Target, a polymerase beta nucleotidyltransferase domain-containing protein from Methanomassiliicoccales: MALAIRSNENVSRLADAVLPLVSKYHIEKVWLFGSRARGTEHESSDFDVCILPSEQFSFSDYYYFEKELSEILNSEVHVMTRGALESEHDQFYNNVVRDEVLVYG

Starting minibinder: SVHFPPNPTEKQYLRLVIDLFKKLIESEDLRERRAIVEDIIEAMTIWANSLAERGDYEKAEVLREGIERLRAESDVDEQLDIAMDLMLYLLLD

Predicted complex (target, then binder):
């Protein structure tokens, strides 16, 4: 299972898709989580994405990053900030941290 | 009207409010925009009450002050500016 990360095309797809966006939208790190990180997704599954924004980040950056990323991937994208993820260490947090894959930063 | 799942988590509250703001940004019809603002106020009120019940009074007060700012403003474009500032705080906190 250690090789699953290198063979997971979702990881490389997301990494390639975010590369032209991260500087424009003030993003320092990007993780993939959820079913696409686990390799258990359906064809129509969302990309679940966590970001660590930089100090210049705005809601406009959040909105357009998610929108443009969805267009590039031709999939629904749900973006969560690292702050929102960390605000409560619940079962959702544990599942994300268990499965997450750093794809940029 | 606003529909939360039973016993929403903080992340679920945030997601629903974010989705309402996206609808507001994308709406060009004044009547629709005003209805969306009322939904935002309703969602934030429910969330603030939940926070206060759980003892997070500081965050509840931030939401309640945001609601008061939204209600005090009659121009929907200005309400959007207020909402975007609040959302940035909530996303980064």

All structures and binding outcomes described here were computed, and none was measured.

## Trial 1: position 10

Leucine was put in place of binder Glu10, a helix 1 residue that only grazed target Glu88. The variant was predicted to underperform the incumbent (the best design so far, here the starting one). It could not be placed reliably on the target, so the cause remained unclear.

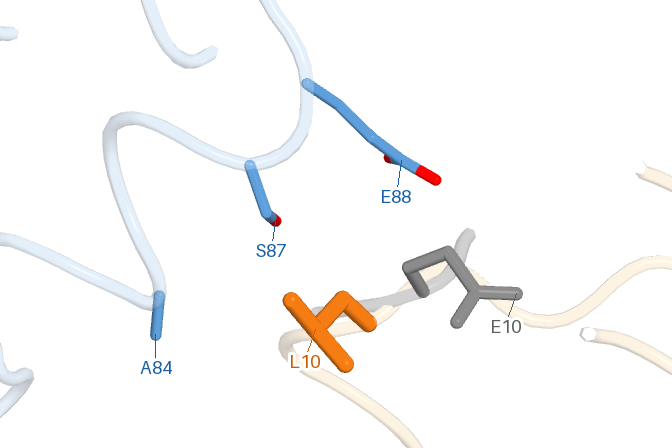
Leucine (orange) in place of Glu10 (gray), with target Ala84, Ser87 and Glu88 (blue). Only one of the repeated predictions is pictured each time, with dashes for its possible hydrogen bonds; the text goes by what most predictions agree on, which may be fewer bonds.

## Trial 2: position 18

Arginine went in place of binder Ile18, which rested against target Tyr62 from helix 1. In short, worse binding was expected. Arginine kept that contact and hydrogen-bonded to target Tyr62, His78 and the Val79 backbone, but these bonds may not have repaid the cost of partly burying a long, charged side chain.

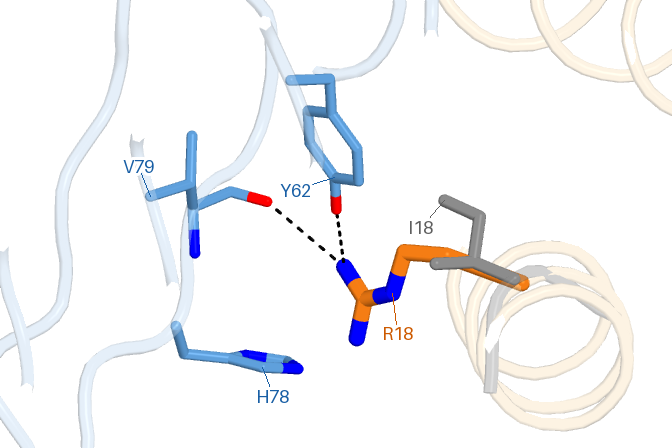
Arginine in place of Ile18, with target Tyr62, His78 and Val79.

## Trial 3: position 87

Glutamate was tried in place of binder Met87, a helix 4 residue lying against target Phe59. Computed binding was weaker. Glutamate found no stable partner, and the binder shifted, parting its Ile25 from target Phe59 and its Leu88 from target Phe57 and Ser58. A charge probably suited this nonpolar patch poorly.

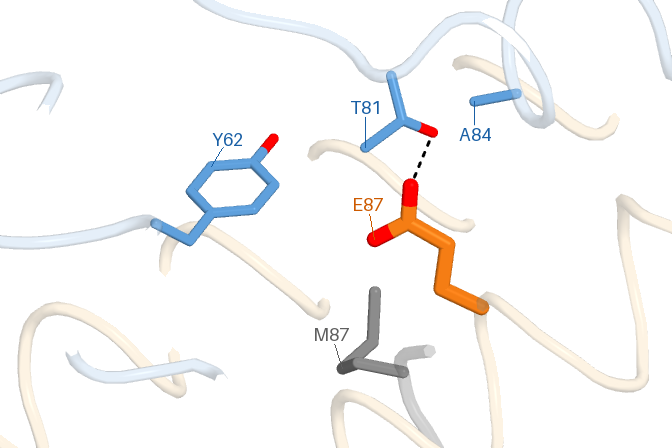
Glutamate in place of Met87, with target Tyr62, Thr81 and Ala84 and the earlier binder superimposed on the new pose.

## Trial 4: position 91

Glutamine went in place of binder Leu91 in helix 4, which contacted target Phe59, Tyr62 and Thr81 and hydrogen-bonded through its backbone to Thr81. The variant was predicted to roughly match the incumbent and was not kept. Glutamine only brushed target Ala84 and Ser87, and the binder moved, losing its Leu88 contacts. New packing may have compensated: binder Ile18 and Leu80 on target Phe59, and binder Lys22 on target Tyr62.

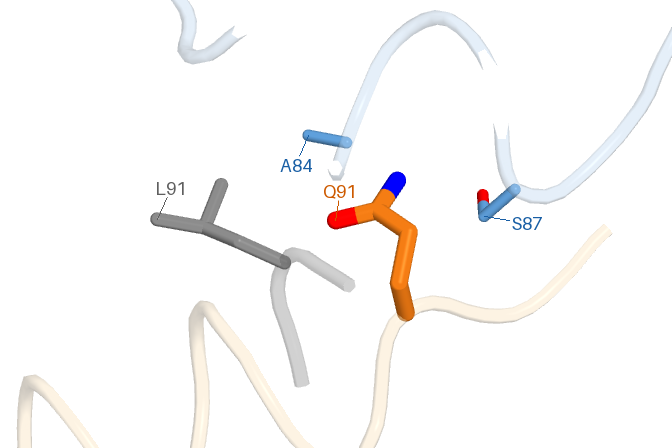
Glutamine in place of Leu91, with target Ala84 and Ser87 and the earlier binder superimposed on the new pose.

## Trial 5: position 18

Methionine was put in place of binder Ile18, the neighbor of target Tyr62. The prediction, briefly, was worse binding. No dependable binding geometry emerged; a longer, flexible chain may have supported the ring less well than branched isoleucine.

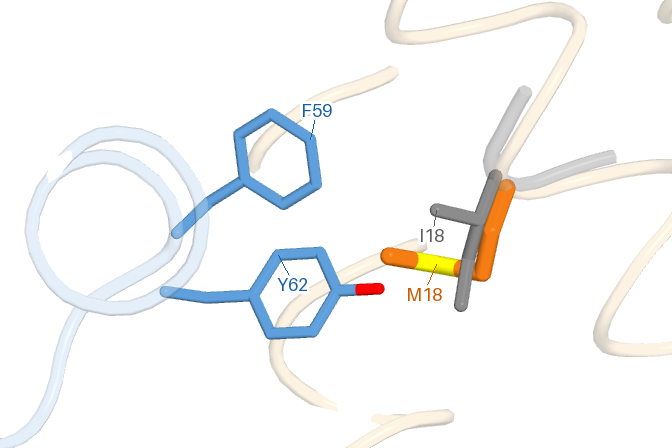
Methionine in place of Ile18, with target Phe59 and Tyr62.

## Trial 6: position 25

Serine went in place of binder Ile25, which bridged target Phe59 and Tyr63 from helix 1. Much weaker binding was computed. The modelled complex was uncertain, but small, polar serine presumably could not cover the two aromatic rings.

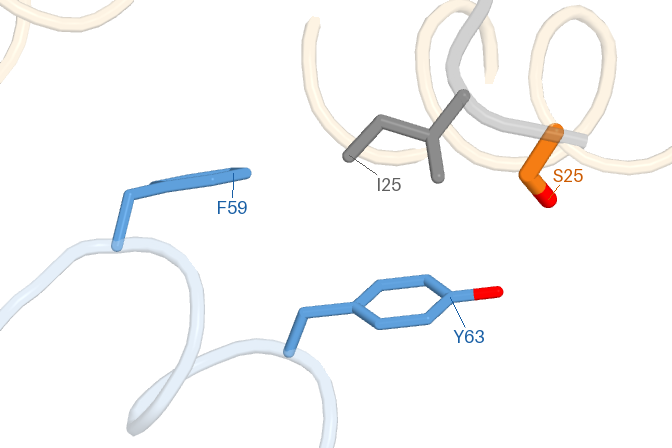
Serine in place of Ile25, superimposed on the earlier pose, with target Phe59 and Tyr63.

## Trial 7: position 26

Tyrosine was tried in place of binder Glu26 in helix 1, which lay against target Tyr63 and hydrogen-bonded to it. The variant was predicted to fall far below the incumbent. Its placement was unreliable, though a bulky ring was plausibly a poor substitute for the carboxylate as a hydrogen-bond acceptor.

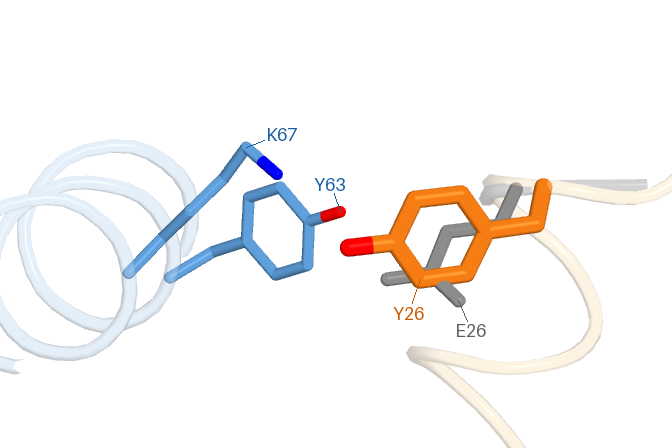
Tyrosine in place of Glu26, superimposed on the earlier pose, with target Tyr63 and Lys67.

## Trial 8: position 91

Phenylalanine went in place of binder Leu91, which sat among target Phe59, Tyr62 and Thr81. In brief, binding was expected to worsen. No trustworthy arrangement was found. Since glutamine had been tolerated, the ring's rigid bulk seemed a likelier cause than the loss of leucine.

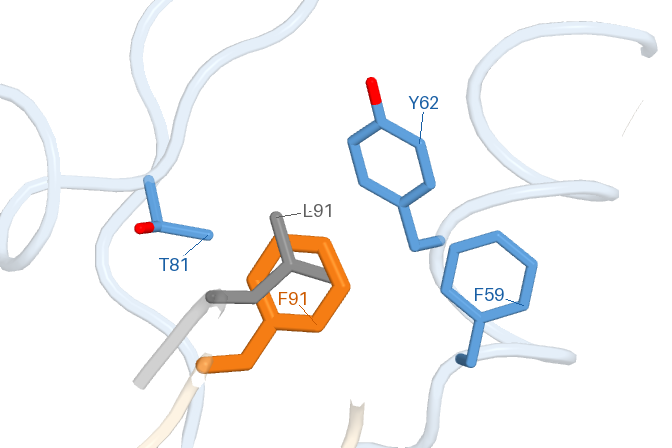
Phenylalanine in place of Leu91, with target Phe59, Tyr62 and Thr81.

## Trial 9: position 93

Asparagine was put in place of Asp93, the binder's C-terminal residue, which lightly touched target Gly83. Computed binding was much tighter, and the variant became the incumbent. Asparagine only skimmed target Gly83, Ala84 and Ser87. Binder Leu92 gained packing on target Thr81, while binder Lys11 and Glu26 lost packing on target Leu85 and Tyr63, respectively. These contacts did not explain so large a gain; removing a negative charge near the target's acidic Glu88 loop may have helped.

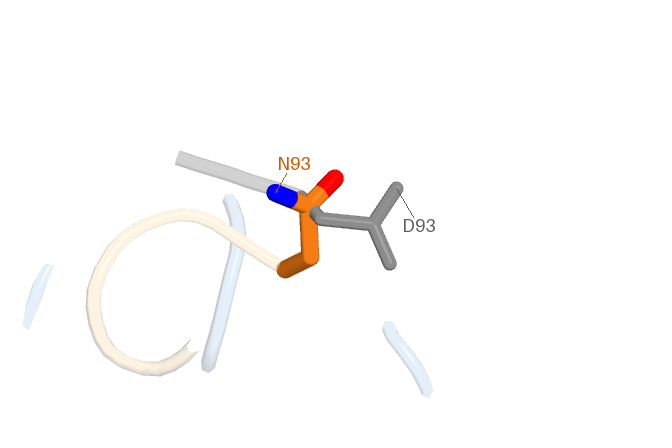
Asparagine in place of Asp93, with no target residue near enough to show.

## Trial 10: position 18

Phenylalanine was tried in place of binder Ile18, which leaned on target Tyr62. The variant was predicted to underperform the incumbent by a wide margin. The ring reached target Phe59, Tyr62 and Glu66, but probably crowded a site better fitted to a compact side chain.

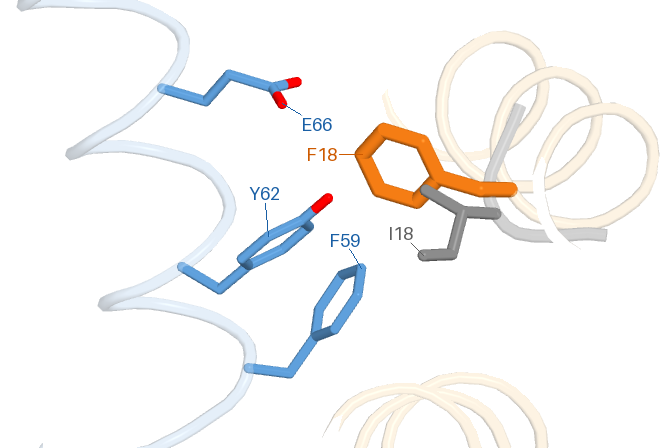
Phenylalanine in place of Ile18, with target Phe59, Tyr62 and Glu66.

## Trial 11: position 11

Tryptophan went in place of binder Lys11 in helix 1, which formed a salt bridge with target Asp90 and contacted target Phe92. In short, better binding was predicted, and the replacement was carried forward. Tryptophan lay against target Met80 and Phe92, suggesting that covering this nonpolar surface was worth more than the salt bridge. Binder Glu10 also met target Glu88, binder Arg15 paired with target Glu66, and the binder's Asn93 backbone bonded to target Ser87, although binder Leu92 left target Thr81.

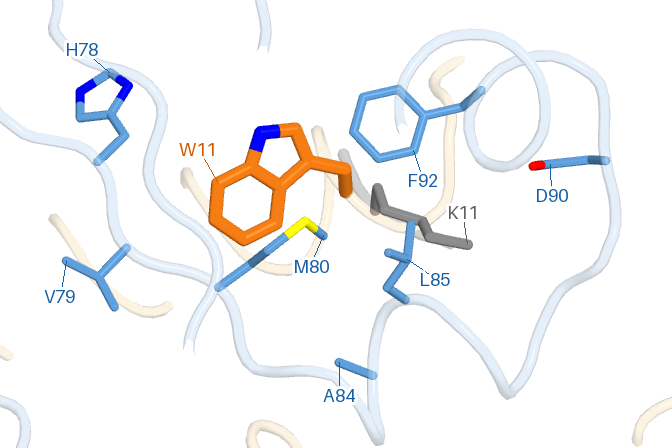
Tryptophan in place of Lys11, with target residues including Met80, Asp90 and Phe92.

## Trial 12: position 87

Valine was put in place of binder Met87, which touched target Phe59. Computed binding was essentially unaltered, and methionine stayed. Valine kept the contact, while binder Leu91 gained target Thr81 and binder Leu88 lost target Ser58. Given the glutamate result, nonpolar character apparently mattered more than length.

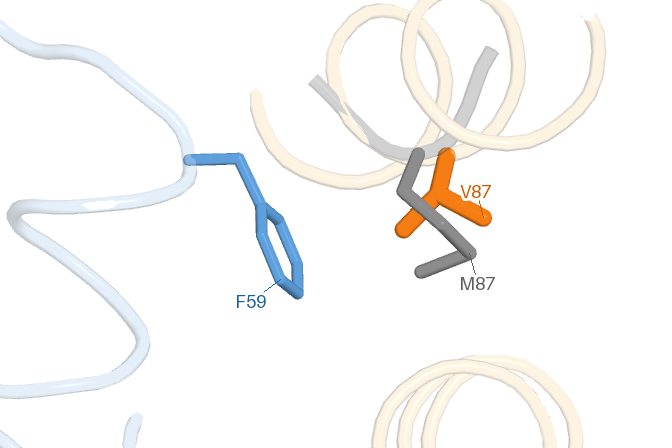
Valine in place of Met87, with target Phe59.

## Trial 13: position 18

Arginine was tried in place of binder Ile18 again, with the incumbent's isoleucine still against target Tyr62. The variant was predicted to trail far behind the incumbent. Arginine contacted target Tyr62 and His78 and formed a salt bridge with target Glu66. Binder Arg15 lost its own bridge to Glu66 and bonded to His78 instead, and binder Glu10 left target Glu88. Competition between the arginines may have compounded a poor fit.

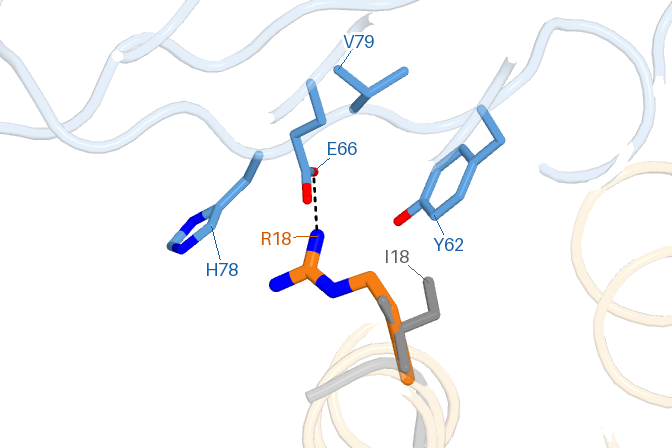
Arginine in place of Ile18, with target Tyr62, Glu66, His78 and Val79.

## Trial 14: position 15

Valine went in place of binder Arg15 in helix 1, which paired with target Glu66 and rested on target His78. Put simply, much worse binding was expected. Valine retained only the His78 contact; binder Glu10 lost target Glu88, and binder Leu92 regained target Thr81. The missing salt bridge was the likeliest cause.

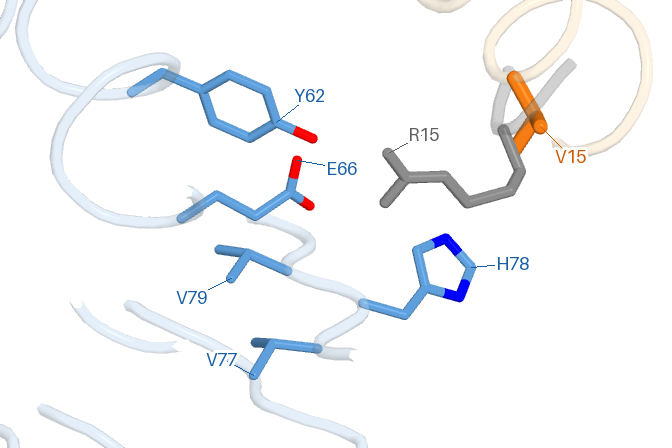
Valine in place of Arg15, with target residues including Tyr62, Glu66 and His78.

## Trial 15: position 22

Leucine was put in place of binder Lys22 in helix 1, which lay along target Tyr63 and formed a salt bridge with target Glu66. Computed binding was about the same, so lysine remained. Leucine contacted target Phe59 and Tyr63, perhaps offsetting the lost charge pair. Binder Arg15 gained a hydrogen bond to target Tyr62, while binder Ile25 lost target Tyr63.

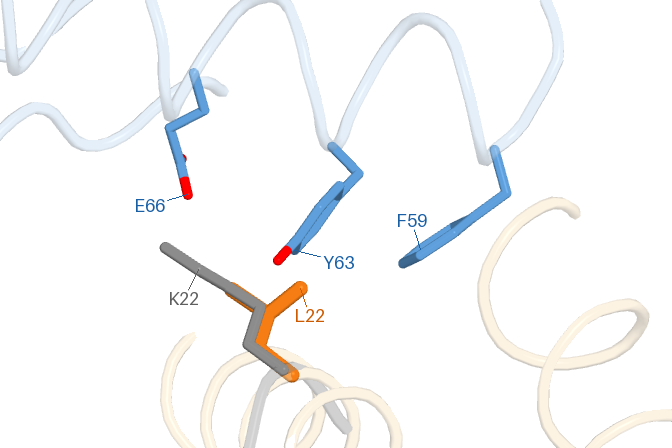
Leucine in place of Lys22, with target Phe59, Tyr63 and Glu66.

## Trial 16: position 88

Threonine went in place of binder Leu88 in helix 4, which covered target loop residues Phe57 and Ser58. The variant was predicted to be about level with the incumbent and was not adopted. Threonine kept Ser58 and hydrogen-bonded to the target's Phe59 backbone, apparently an even trade for the lost packing. Among other adjustments, binder Met84 reached target Ser60 and binder Asn93 lost its bond to target Ser87.

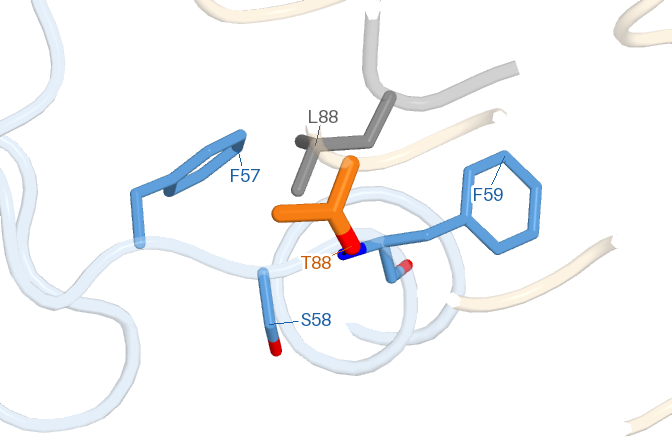
Threonine in place of Leu88, with target Phe57, Ser58 and Phe59.

## Trial 17: position 22

Threonine was tried in place of binder Lys22, the partner of target Tyr63 and Glu66. The prediction, in short, was worse binding. Threonine scarcely reached Tyr63 and seemed too short to make up for the salt bridge through packing, as leucine may have done.

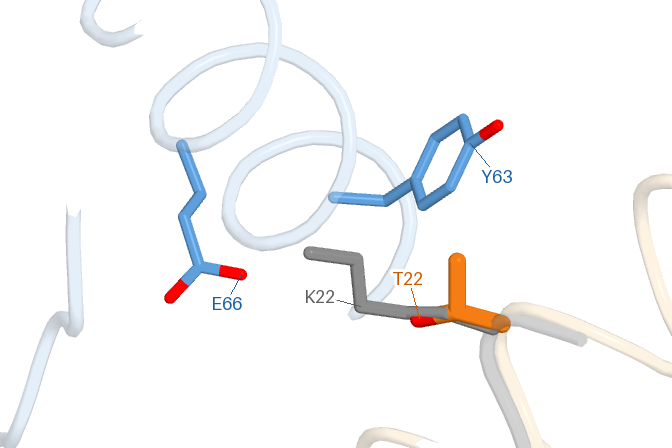
Threonine in place of Lys22, with target Tyr63 and Glu66.

## Trial 18: position 21

Valine went in place of binder Phe21, which met target Phe59 from helix 1. Tighter binding was computed, and the replacement was kept. Valine preserved that contact. Binder Arg15 hydrogen-bonded to target Tyr62, and binder Leu91 gained packing on target Thr81 and a backbone-to-backbone bond with target Ala84, although binder Asn93 lost its bond to target Ser87. The smaller side chain may have let both helices seat better.

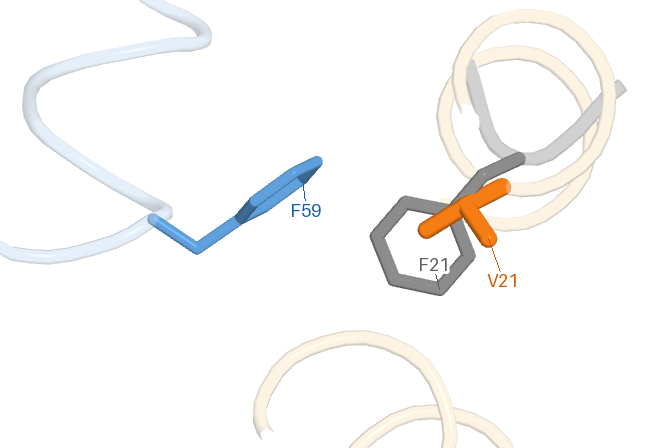
Valine in place of Phe21, with target Phe59.

## The final design and what the target favored

The best design carried tryptophan in place of Lys11, valine in place of Phe21 and asparagine in place of Asp93. It was predicted to bind far better than the starting design, and its interface was modelled with confidence.

Final sequence: SVHFPPNPTEWQYLRLVIDLVKKLIESEDLRERRAIVEDIIEAMTIWANSLAERGDYEKAEVLREGIERLRAESDVDEQLDIAMDLMLYLLLN

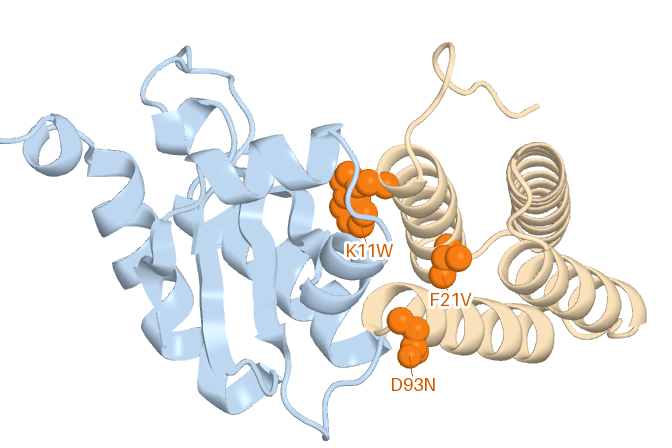
The final complex, with the target pale blue, the binder pale orange and the replaced side chains as orange spheres.

The predictions favored nonpolar side chains of moderate size over target Phe59, Tyr62 and Tyr63: isoleucine at binder positions 18 and 25, valine at 21, and methionine or valine at 87. A large ring was favored at binder position 11, against target Met80 and Phe92. Around this core, they favored binder Arg15 for target Glu66, binder Glu26 for target Tyr63, lysine or leucine at 22, and neutral asparagine at 93. Binder positions 88 and 91 kept leucine but tolerated threonine and glutamine, respectively.

The predictions disfavored longer or bulkier residues at binder position 18, even when these added contacts. They also weighed against small polar residues at 22 and 25, valine at 15, glutamate at 87, leucine at 10, and the aromatic replacements at 26 and 91.